Target, a eukaryotic defensin: MQYSIVSRNLIFIIFTFFVSVHMTQAAYNVSFLIGECYGNFHSYVTDCNGSVLFDEGFRDCSRGNYLFQWYDAPSLYCVHAYPQIEPKTNRYIQYTNVNACLEIEGSELSYTITDLPDQIGHCWEP

Starting antibody Fv: VH: EVKLVESGGGLVKPGGSLKLSCAASGFNFDDYLMSWVRQTPEKRLEWVVSIKHDLILPYLDSVKGRFTVSRDNARNILYLQMTSLRSEDTAMYFCARYKIEEEPDDEKMLVWGAGTSVTVSS VL: DVLMTQTPLSLPVSLGDQASISCRSSQTLQVRAGENFLDWFLQKPGQSPKLLIYKASNRASGVPDRFSGSGSGTDFTLKISRVEAEDLGVYYCFQLKKEPPTFGGGTKLEIK

Structure prediction before any mutation:
Amino acid sequence: MQYSIVSRNLIFIIFTFFVSVHMTQAAYNVSFLIGECYGNFHSYVTDCNGSVLFDEGFRDCSRGNYLFQWYDAPSLYCVHAYPQIEPKTNRYIQYTNVNACLEIEGSELSYTITDLPDQIGHCWEP
Amino acid sequence: EVKLVESGGGLVKPGGSLKLSCAASGFNFDDYLMSWVRQTPEKRLEWVVSIKHDLILPYLDSVKGRFTVSRDNARNILYLQMTSLRSEDTAMYFCARYKIEEEPDDEKMLVWGAGTSVTVSS
Amino acid sequence: DVLMTQTPLSLPVSLGDQASISCRSSQTLQVRAGENFLDWFLQKPGQSPKLLIYKASNRASGVPDRFSGSGSGTDFTLKISRVEAEDLGVYYCFQLKKEPPTFGGGTKLEIK
Repeated sequence: MQYSIVSRNLIFIIFTFFVSVHMTQAAYNVSFLIGECYGNFHSYVTDCNGSVLFDEGFRDCSRGNYLFQWYDAPSLYCVHAYPQIEPKTNRYIQYTNVNACLEIEGSELSYTITDLPDQIGHCWEP
Repeated sequence: EVKLVESGGGLVKPGGSLKLSCAASGFNFDDYLMSWVRQTPEKRLEWVVSIKHDLILPYLDSVKGRFTVSRDNARNILYLQMTSLRSEDTAMYFCARYKIEEEPDDEKMLVWGAGTSVTVSS
Repeated sequence: DVLMTQTPLSLPVSLGDQASISCRSSQTLQVRAGENFLDWFLQKPGQSPKLLIYKASNRASGVPDRFSGSGSGTDFTLKISRVEAEDLGVYYCFQLKKEPPTFGGGTKLEIK
């Protein structure tokens, strides 16, 4: 039936176009390192407008090398952390069209997060 | 009008026990980090331990395993249970409110009481 | 634990003099971002400690501009440009980078 053949081709063309458009969107890598750090911290990623994209929850930053690694970040995102003892001290770094390498240091009483230069190789080799 | 009143200090022999209390008023006790800080006879200050809600920050290494902090948020009381006391635990013990802030002021960051004296001696 | 060493232990001055107090830590208090996690306090008898300087060089709100802090890493200095009677007492450096937080041994500023 000629109608069904034409409809299948049109649907296939539309589907291929949508898939191609969606498959070209960038995805970025985030590596949140643990430096000299003590206490429990909540770490997560937002769209820089309040929507949570990734949430690692609380982790003991005195153990391990990373708060998290995540591989699906969009073109604009914000990486956040705050200590369990005082959520009001929330800090974040905004990223645009780049992979993120950042580090947490300090204690729940006083801490900082720092963007790291791209030349730090272990940030990209977990 | 923040007020912190410590009690329960005294003279005790090595190996003994004491329980210190701190009555707090003039602020919303539940919302603050509360700490025990001690001053030795040599005037050295030592941060013993901090607690907020049920979260306890690390103890001073020399008291770990011997001292236990707790708080009663309904009665606005901070406690320090001390056991296996040693001569080096001799100090004035202060109850302290520590305010964690990005941009602190000179009067409100650390507030403490008059202290309670603990002497550990044979 | 981080050892904090203050010098001098006693600093007699005349009113109007400049005073300088040194603090050295056994470990760096500076993080990769450049901040130094060191505070300065003044304690007068029978009073709560008064924060003077936070993160090595920032004056706390309410602190006169005659107080200044400097230094980085392991070596820090508190300066008072013109000592007034209200400045007398014991000064402590205090580190917040590593738990537990630790104090220096104190420096008594007194009138000679």

The site spanned strand residues R91, E103, E105, Y111, T112 and T114, and loop residues E36, Y38, Q84–E86, K88–N90, G106–S110, L116 and Q119. At the start, the heavy chain covered I85, E86 and L109, while the light chain lay along E103–L116 and reached E36 and Y38. Binder residues carry H: or L: and are numbered sequentially along each chain; target residues have no prefix. All structures were computed, and every change in binding reflects a model's assessment of the interface rather than a measurement. Each mutant was built on the best design so far, called the baseline.

L:R32Y, in CDR-L1, seemed to enhance predicted affinity. The arginine had formed a salt bridge with E103 and rested against L116. Tyrosine gave up the salt bridge but kept the L116 contact and the backbone hydrogen bond to E105, and it also reached H122 and hydrogen bonded to Q119. Elsewhere, L:K98 paired with E36. A ring with a polar tip may have suited this partly hydrophobic patch better than a flexible charged chain. The mutant became the baseline.

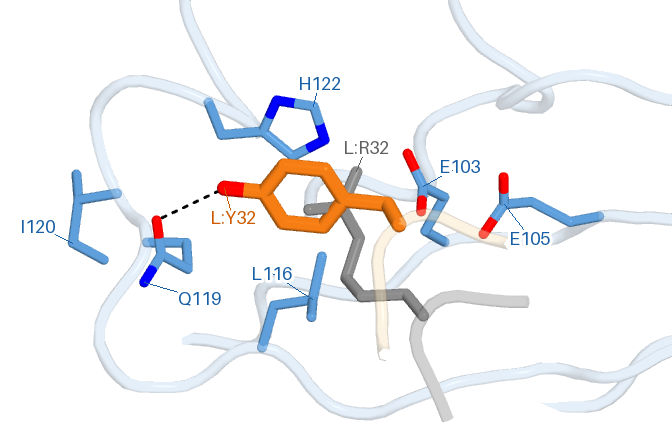
L:R32Y with E103, E105, L116, Q119 and H122, showing the old side chain in gray, the new one in orange and target residues in blue. Only one of the repeated predictions is pictured each time, with dashes for its possible hydrogen bonds; the text counts only contacts that most of the models share.

For the L:F37L mutant, predicted affinity declined sharply. This CDR-L1 phenylalanine had lain across S110, Y111 and T112. With leucine the complex could not be modelled reliably, so the new contacts were unknown. A flat ring probably covered this stretch in a way that a smaller, branched side chain could not. Phenylalanine stayed.

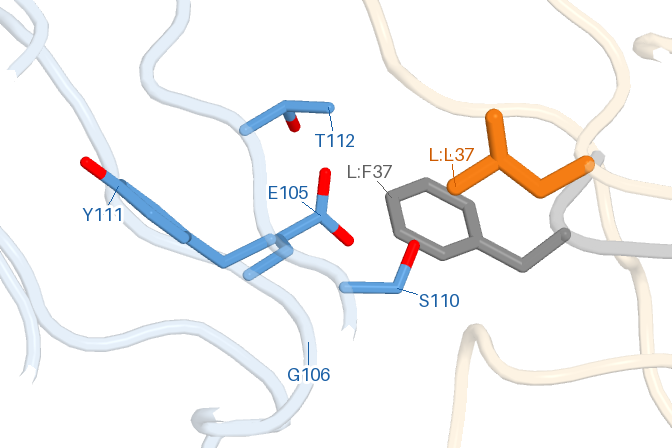
L:F37L beside S110, Y111 and T112.

With H:K52R, in CDR-H2, affinity was expected to decrease. The lysine had leaned on I85, hydrogen bonded to its backbone and formed a salt bridge with E86. The arginine mutant yielded no dependable arrangement of the two partners. Since the charge was unchanged, the size and geometry of the lysine tip may have mattered too. The mutation was dropped.

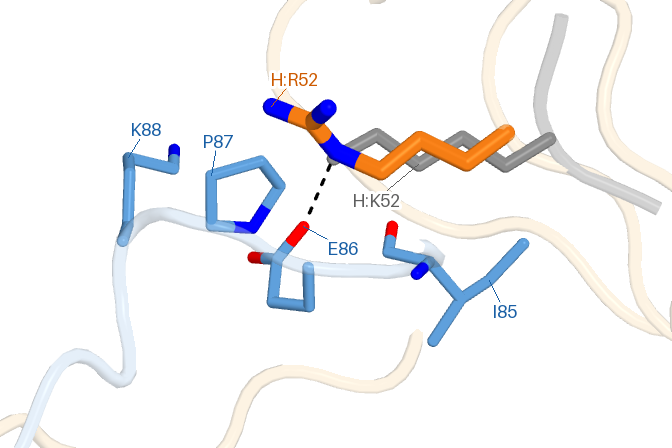
H:K52R beside I85 and E86.

The H:I100L mutant was predicted to bind less tightly than the baseline. At this CDR-H3 position, leucine touched E86, T89 and L109 just as isoleucine had. However, the hydrogen bonds from H:K52 to the I85 backbone and from L:E35 to T112 disappeared. Moving the side-chain branch may have shifted the fit in this background, though the local contacts did not explain the loss. The baseline was unchanged.

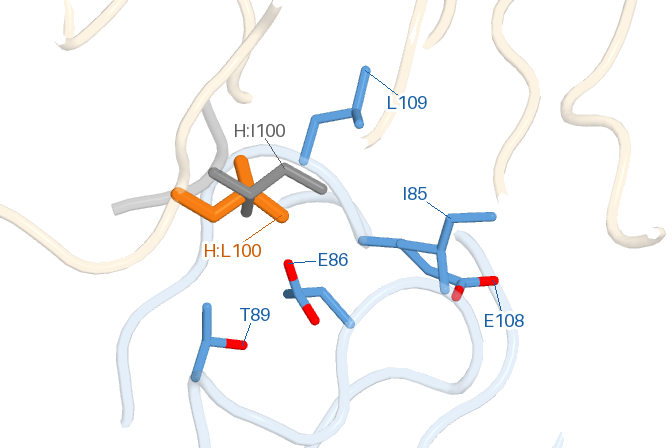
H:I100L among E86, T89 and L109.

Relative to the baseline, L:A33S gave a roughly equivalent binder in the model. The CDR-L1 alanine had rested on T114, which serine only grazed. L:V31 picked up contact with T112, while L:Y32 lost H122 and L:K97 lost its packing against E36. The added hydroxyl found no partner, and the small contact with T114 appeared to matter little. Serine was not adopted.

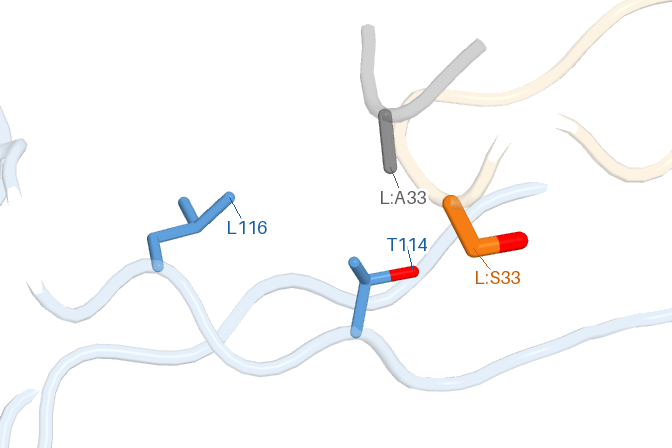
L:A33S near T114 and L116.

L:L96D, in CDR-L3, strengthened the predicted association with the target. Leucine had packed against L109 and S110, with a backbone hydrogen bond to S107. Aspartate preserved that bond and the L109 contact, and hydrogen bonded to S110. Next door, L:K97 gained a backbone-to-backbone bond with S107. A short hydrogen bond acceptor plausibly fitted this serine-rich loop well enough to offset the contacts lost from CDR-L1 to T112, T114 and H122. This mutant became the baseline.

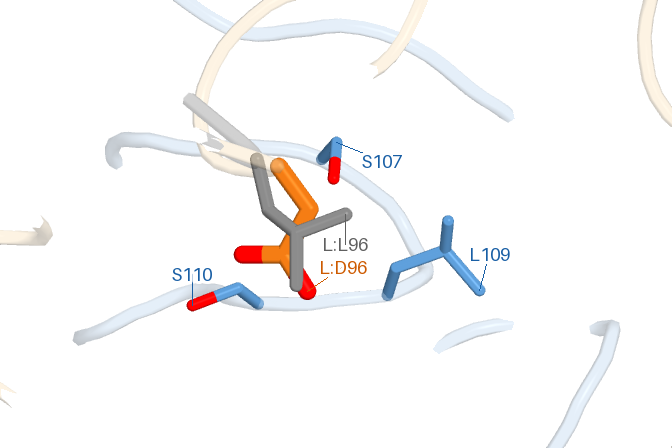
L:L96D with S107, L109 and S110.

H:L57K/H:Y98R/H:I100L seemed to diminish predicted affinity greatly. All of the original residues, in CDR-H2 and CDR-H3, had touched L109, with H:L57 also on I85 and H:I100 on E86 and T89. No trustworthy complex emerged for the mutant. Placing positive charges around a hydrophobic side chain was a likely cause, but the blame could not be assigned to any one mutation. The set was discarded.

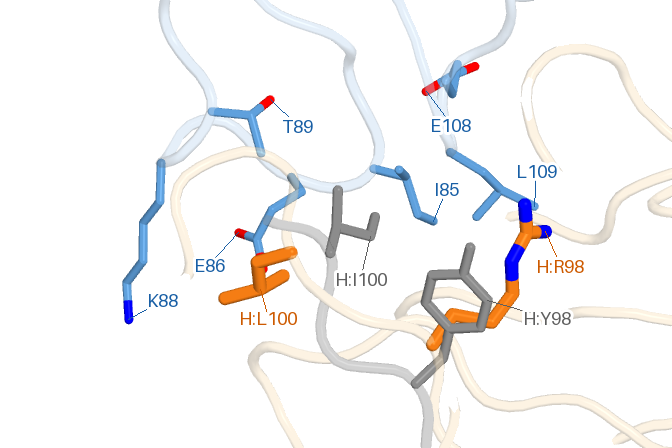
H:I100L and H:Y98R, laid onto the earlier design's pose, near I85, E86, T89 and L109.

For the L:E99R mutant, computed affinity fell steeply. The CDR-L3 glutamate had packed against Y38, and with arginine the model could not settle on a binding mode. The glutamate had no salt bridge to lose, so the contacts offered little explanation. The extra bulk, or another positive charge directly after L:K97 and L:K98, may have disturbed the loop. Glutamate was retained.

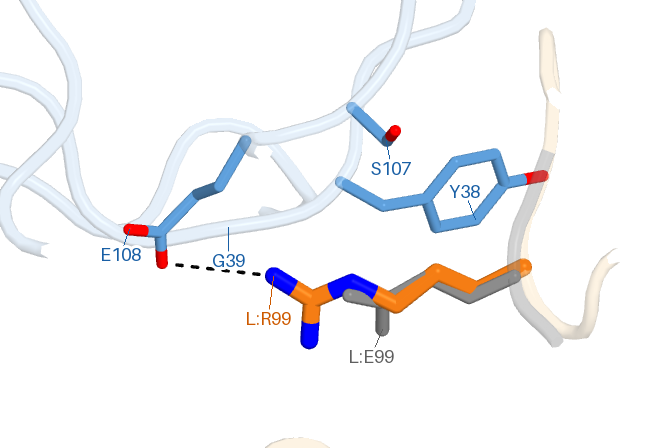
L:E99R near Y38, S107 and E108.

With H:K52M, affinity was predicted to drop. Methionine still touched I85, but lacked both the bond to its backbone and the salt bridge with E86. H:I100 moved from T89 and L109 toward K88, and a new salt bridge between H:D31 and K88 did not make up the difference. Together with the arginine result, this suggested that the position needed both the charge and the shape of lysine, which was kept.

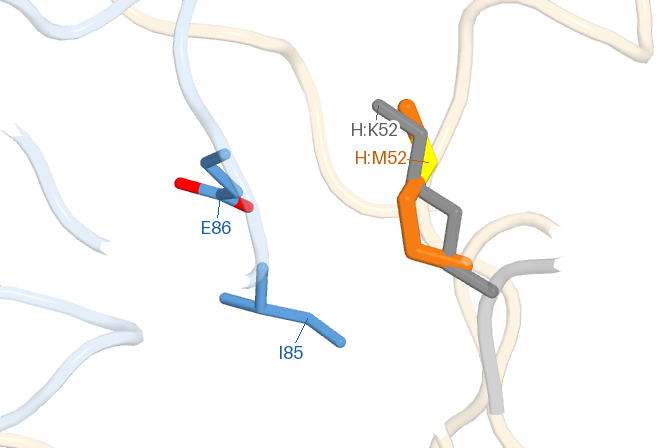
H:K52M beside I85 and E86.

The H:I100L/H:E101Q/L:K98H mutant was predicted to bind much more tightly than the baseline. H:L100 kept the contacts with E86, T89 and L109. Its CDR-H3 neighbour H:E101 had only brushed T89, R91 and S110, whereas H:Q101 made a backbone hydrogen bond to R91. In CDR-L3, histidine traded the lysine's salt bridge with E36 for a hydrogen bond to Y38, against which it still packed.

Removing the charges may have let both loops sit closer, but no single mutation could be credited. H:I100L had been unfavourable alone on an earlier baseline, so it either behaved differently here or was outweighed by its partners. All three were carried forward.

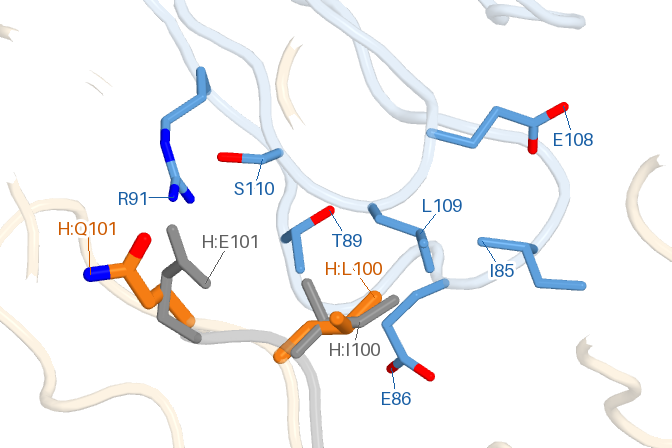
H:I100L and H:E101Q with E86, T89, R91, L109 and S110.

Relative to this baseline, the reversion L:D96L made a far poorer binder in the model. Leucine kept the backbone bond to S107 and packed against L109 and S110, but could not hydrogen bond to S110. H:E102 also lost its backbone bond to R91, although H:Y98 gained a bond to the L109 backbone. Aspartate had now been favoured in two backgrounds, which supported a role for the S110 hydrogen bond, and it remained in place.

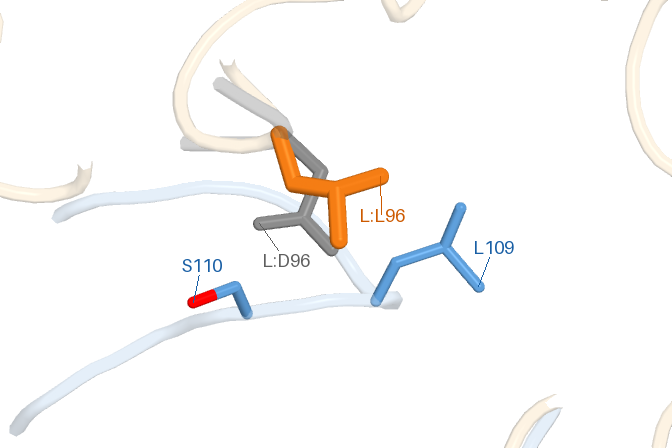
L:D96L beside L109 and S110.

L:P100I, in CDR-L3, strengthened the modelled association. Neither proline nor isoleucine made lasting contact with the target. The changes were nearby: L:H98 switched its hydrogen bond from Y38 to E36, and L:P101 came to rest on L109. The benefit was presumably indirect, with the removal of a rigid proline letting the loop reposition. The mutant became the baseline.

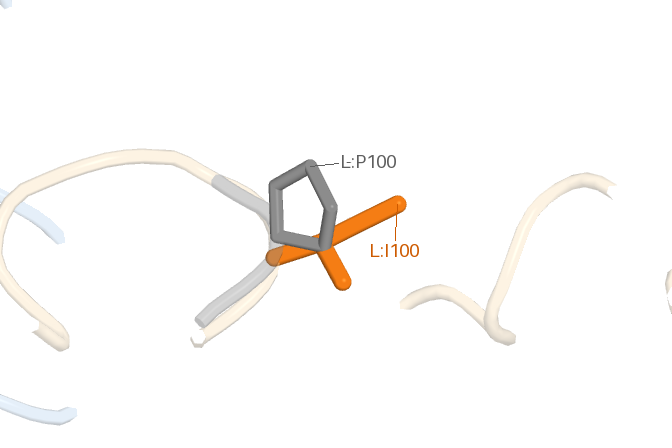
L:P100I, with no target residue close enough to be drawn.

L:V31I, in CDR-L1, seemed to diminish predicted affinity. Isoleucine touched E105 and T112 as valine had, and nothing changed elsewhere, so the contacts did not account for the result. There may simply have been no room for an extra carbon. Valine stayed.

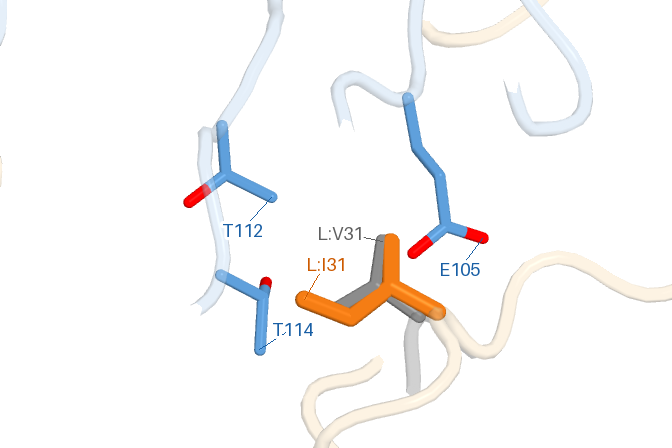
L:V31I with E105, T112 and T114.

For the L:V31F mutant, predicted affinity declined markedly. The ring reached G106 and Y111 in addition to E105 and T112, but L:F37 lost its hold on Y111 and T112, and L:H98 no longer packed against E36. The new ring apparently competed with L:F37 for the same surface. The penalty grew from isoleucine to phenylalanine, consistent with a size limit, and valine was again kept.

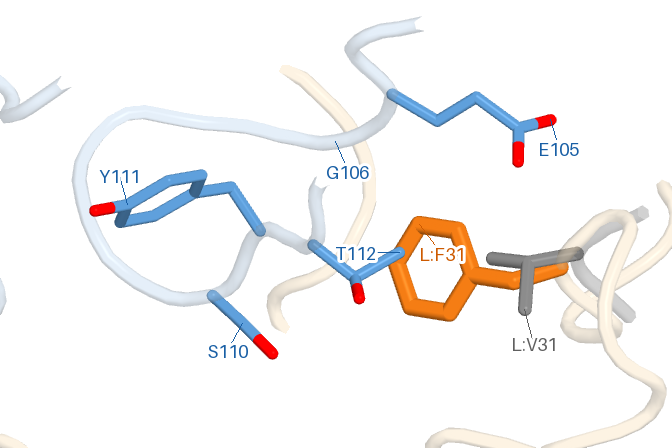
L:V31F among E105, G106, Y111 and T112.

With L:P101L, affinity was expected to decrease substantially. Leucine touched L109 as this CDR-L3 proline had, but L:D96 shifted its packing from L109 to S110, L:H98 lost its hydrogen bond to E36, and H:L57 lost E108. A regained contact between L:A33 and T114 did not compensate. Unlike the proline before it, this one probably held the loop in a useful shape, and it was retained.

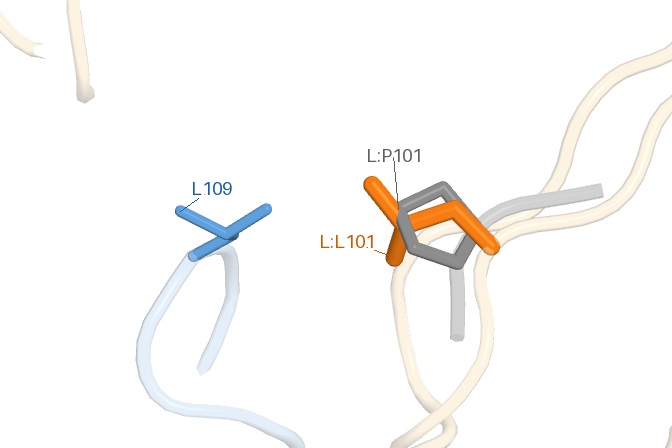
L:P101L beside L109.

The H:L55Q mutant was predicted to bind about as tightly as the baseline. The CDR-H2 leucine had packed against Q84 and I85. Glutamine stayed against Q84 and hydrogen bonded to it, but let go of I85. The polar gain and hydrophobic loss appeared to cancel, and the baseline kept leucine.

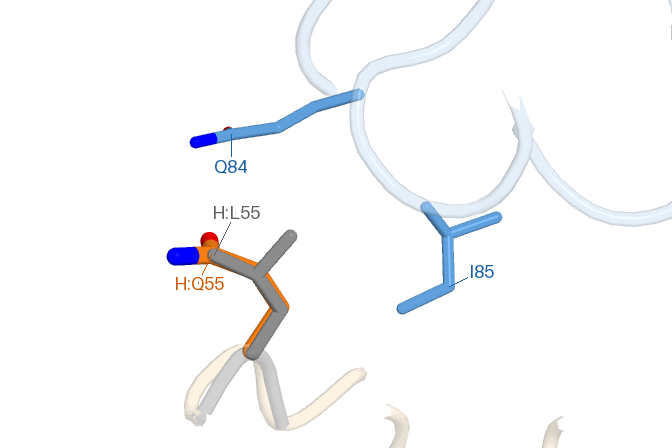
H:L55Q with Q84 and I85.

The best design carried H:I100L/H:E101Q/L:R32Y/L:L96D/L:K98H/L:P100I. Its interface was modelled with confidence, and it was predicted to bind far better than the starting Fv.

Final sequence: VH: EVKLVESGGGLVKPGGSLKLSCAASGFNFDDYLMSWVRQTPEKRLEWVVSIKHDLILPYLDSVKGRFTVSRDNARNILYLQMTSLRSEDTAMYFCARYKLQEEPDDEKMLVWGAGTSVTVSS VL: DVLMTQTPLSLPVSLGDQASISCRSSQTLQVYAGENFLDWFLQKPGQSPKLLIYKASNRASGVPDRFSGSGSGTDFTLKISRVEAEDLGVYYCFQDKHEIPTFGGGTKLEIK

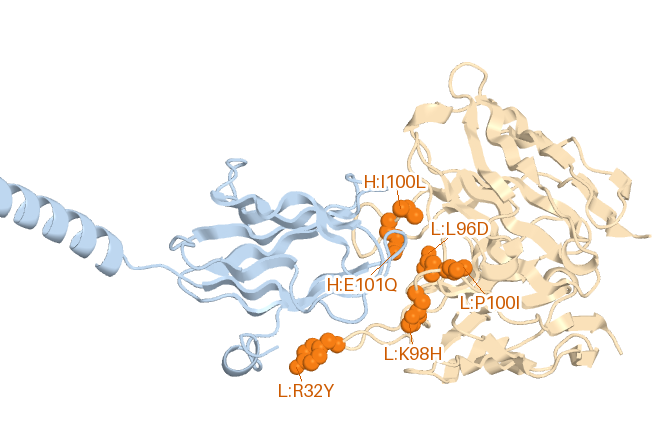
The whole final complex, with the target in pale blue, the binder in pale orange and side chains that differ from the start as orange spheres.

Overall, the predictions favoured uncharged packing around I85 and L109, supplied by H:L33, H:L57, H:Y98, H:L100 and L:P101, with lysine at H:52 pairing with E86. Along S110–T112 they favoured an aromatic ring at L:37 beside a small valine at L:31, and near L116 they preferred tyrosine to arginine at L:32. The S107–S110 loop was best served by backbone hydrogen bonds and an aspartate at L:96 bonding to S110. H:Q101 at R91 and L:H98 at E36 and Y38 were favoured as part of a set, and CDR-L3 did better with isoleucine at L:100 and proline at L:101. L:33 and H:55 tolerated the polar replacements tried.

The changes to avoid, by the same predictions, were extra bulk at L:31, loss of the L:37 ring or the L:101 proline, leucine at L:96, arginine or methionine at H:52, arginine at L:99 and, probably, positive charges crowded around L109.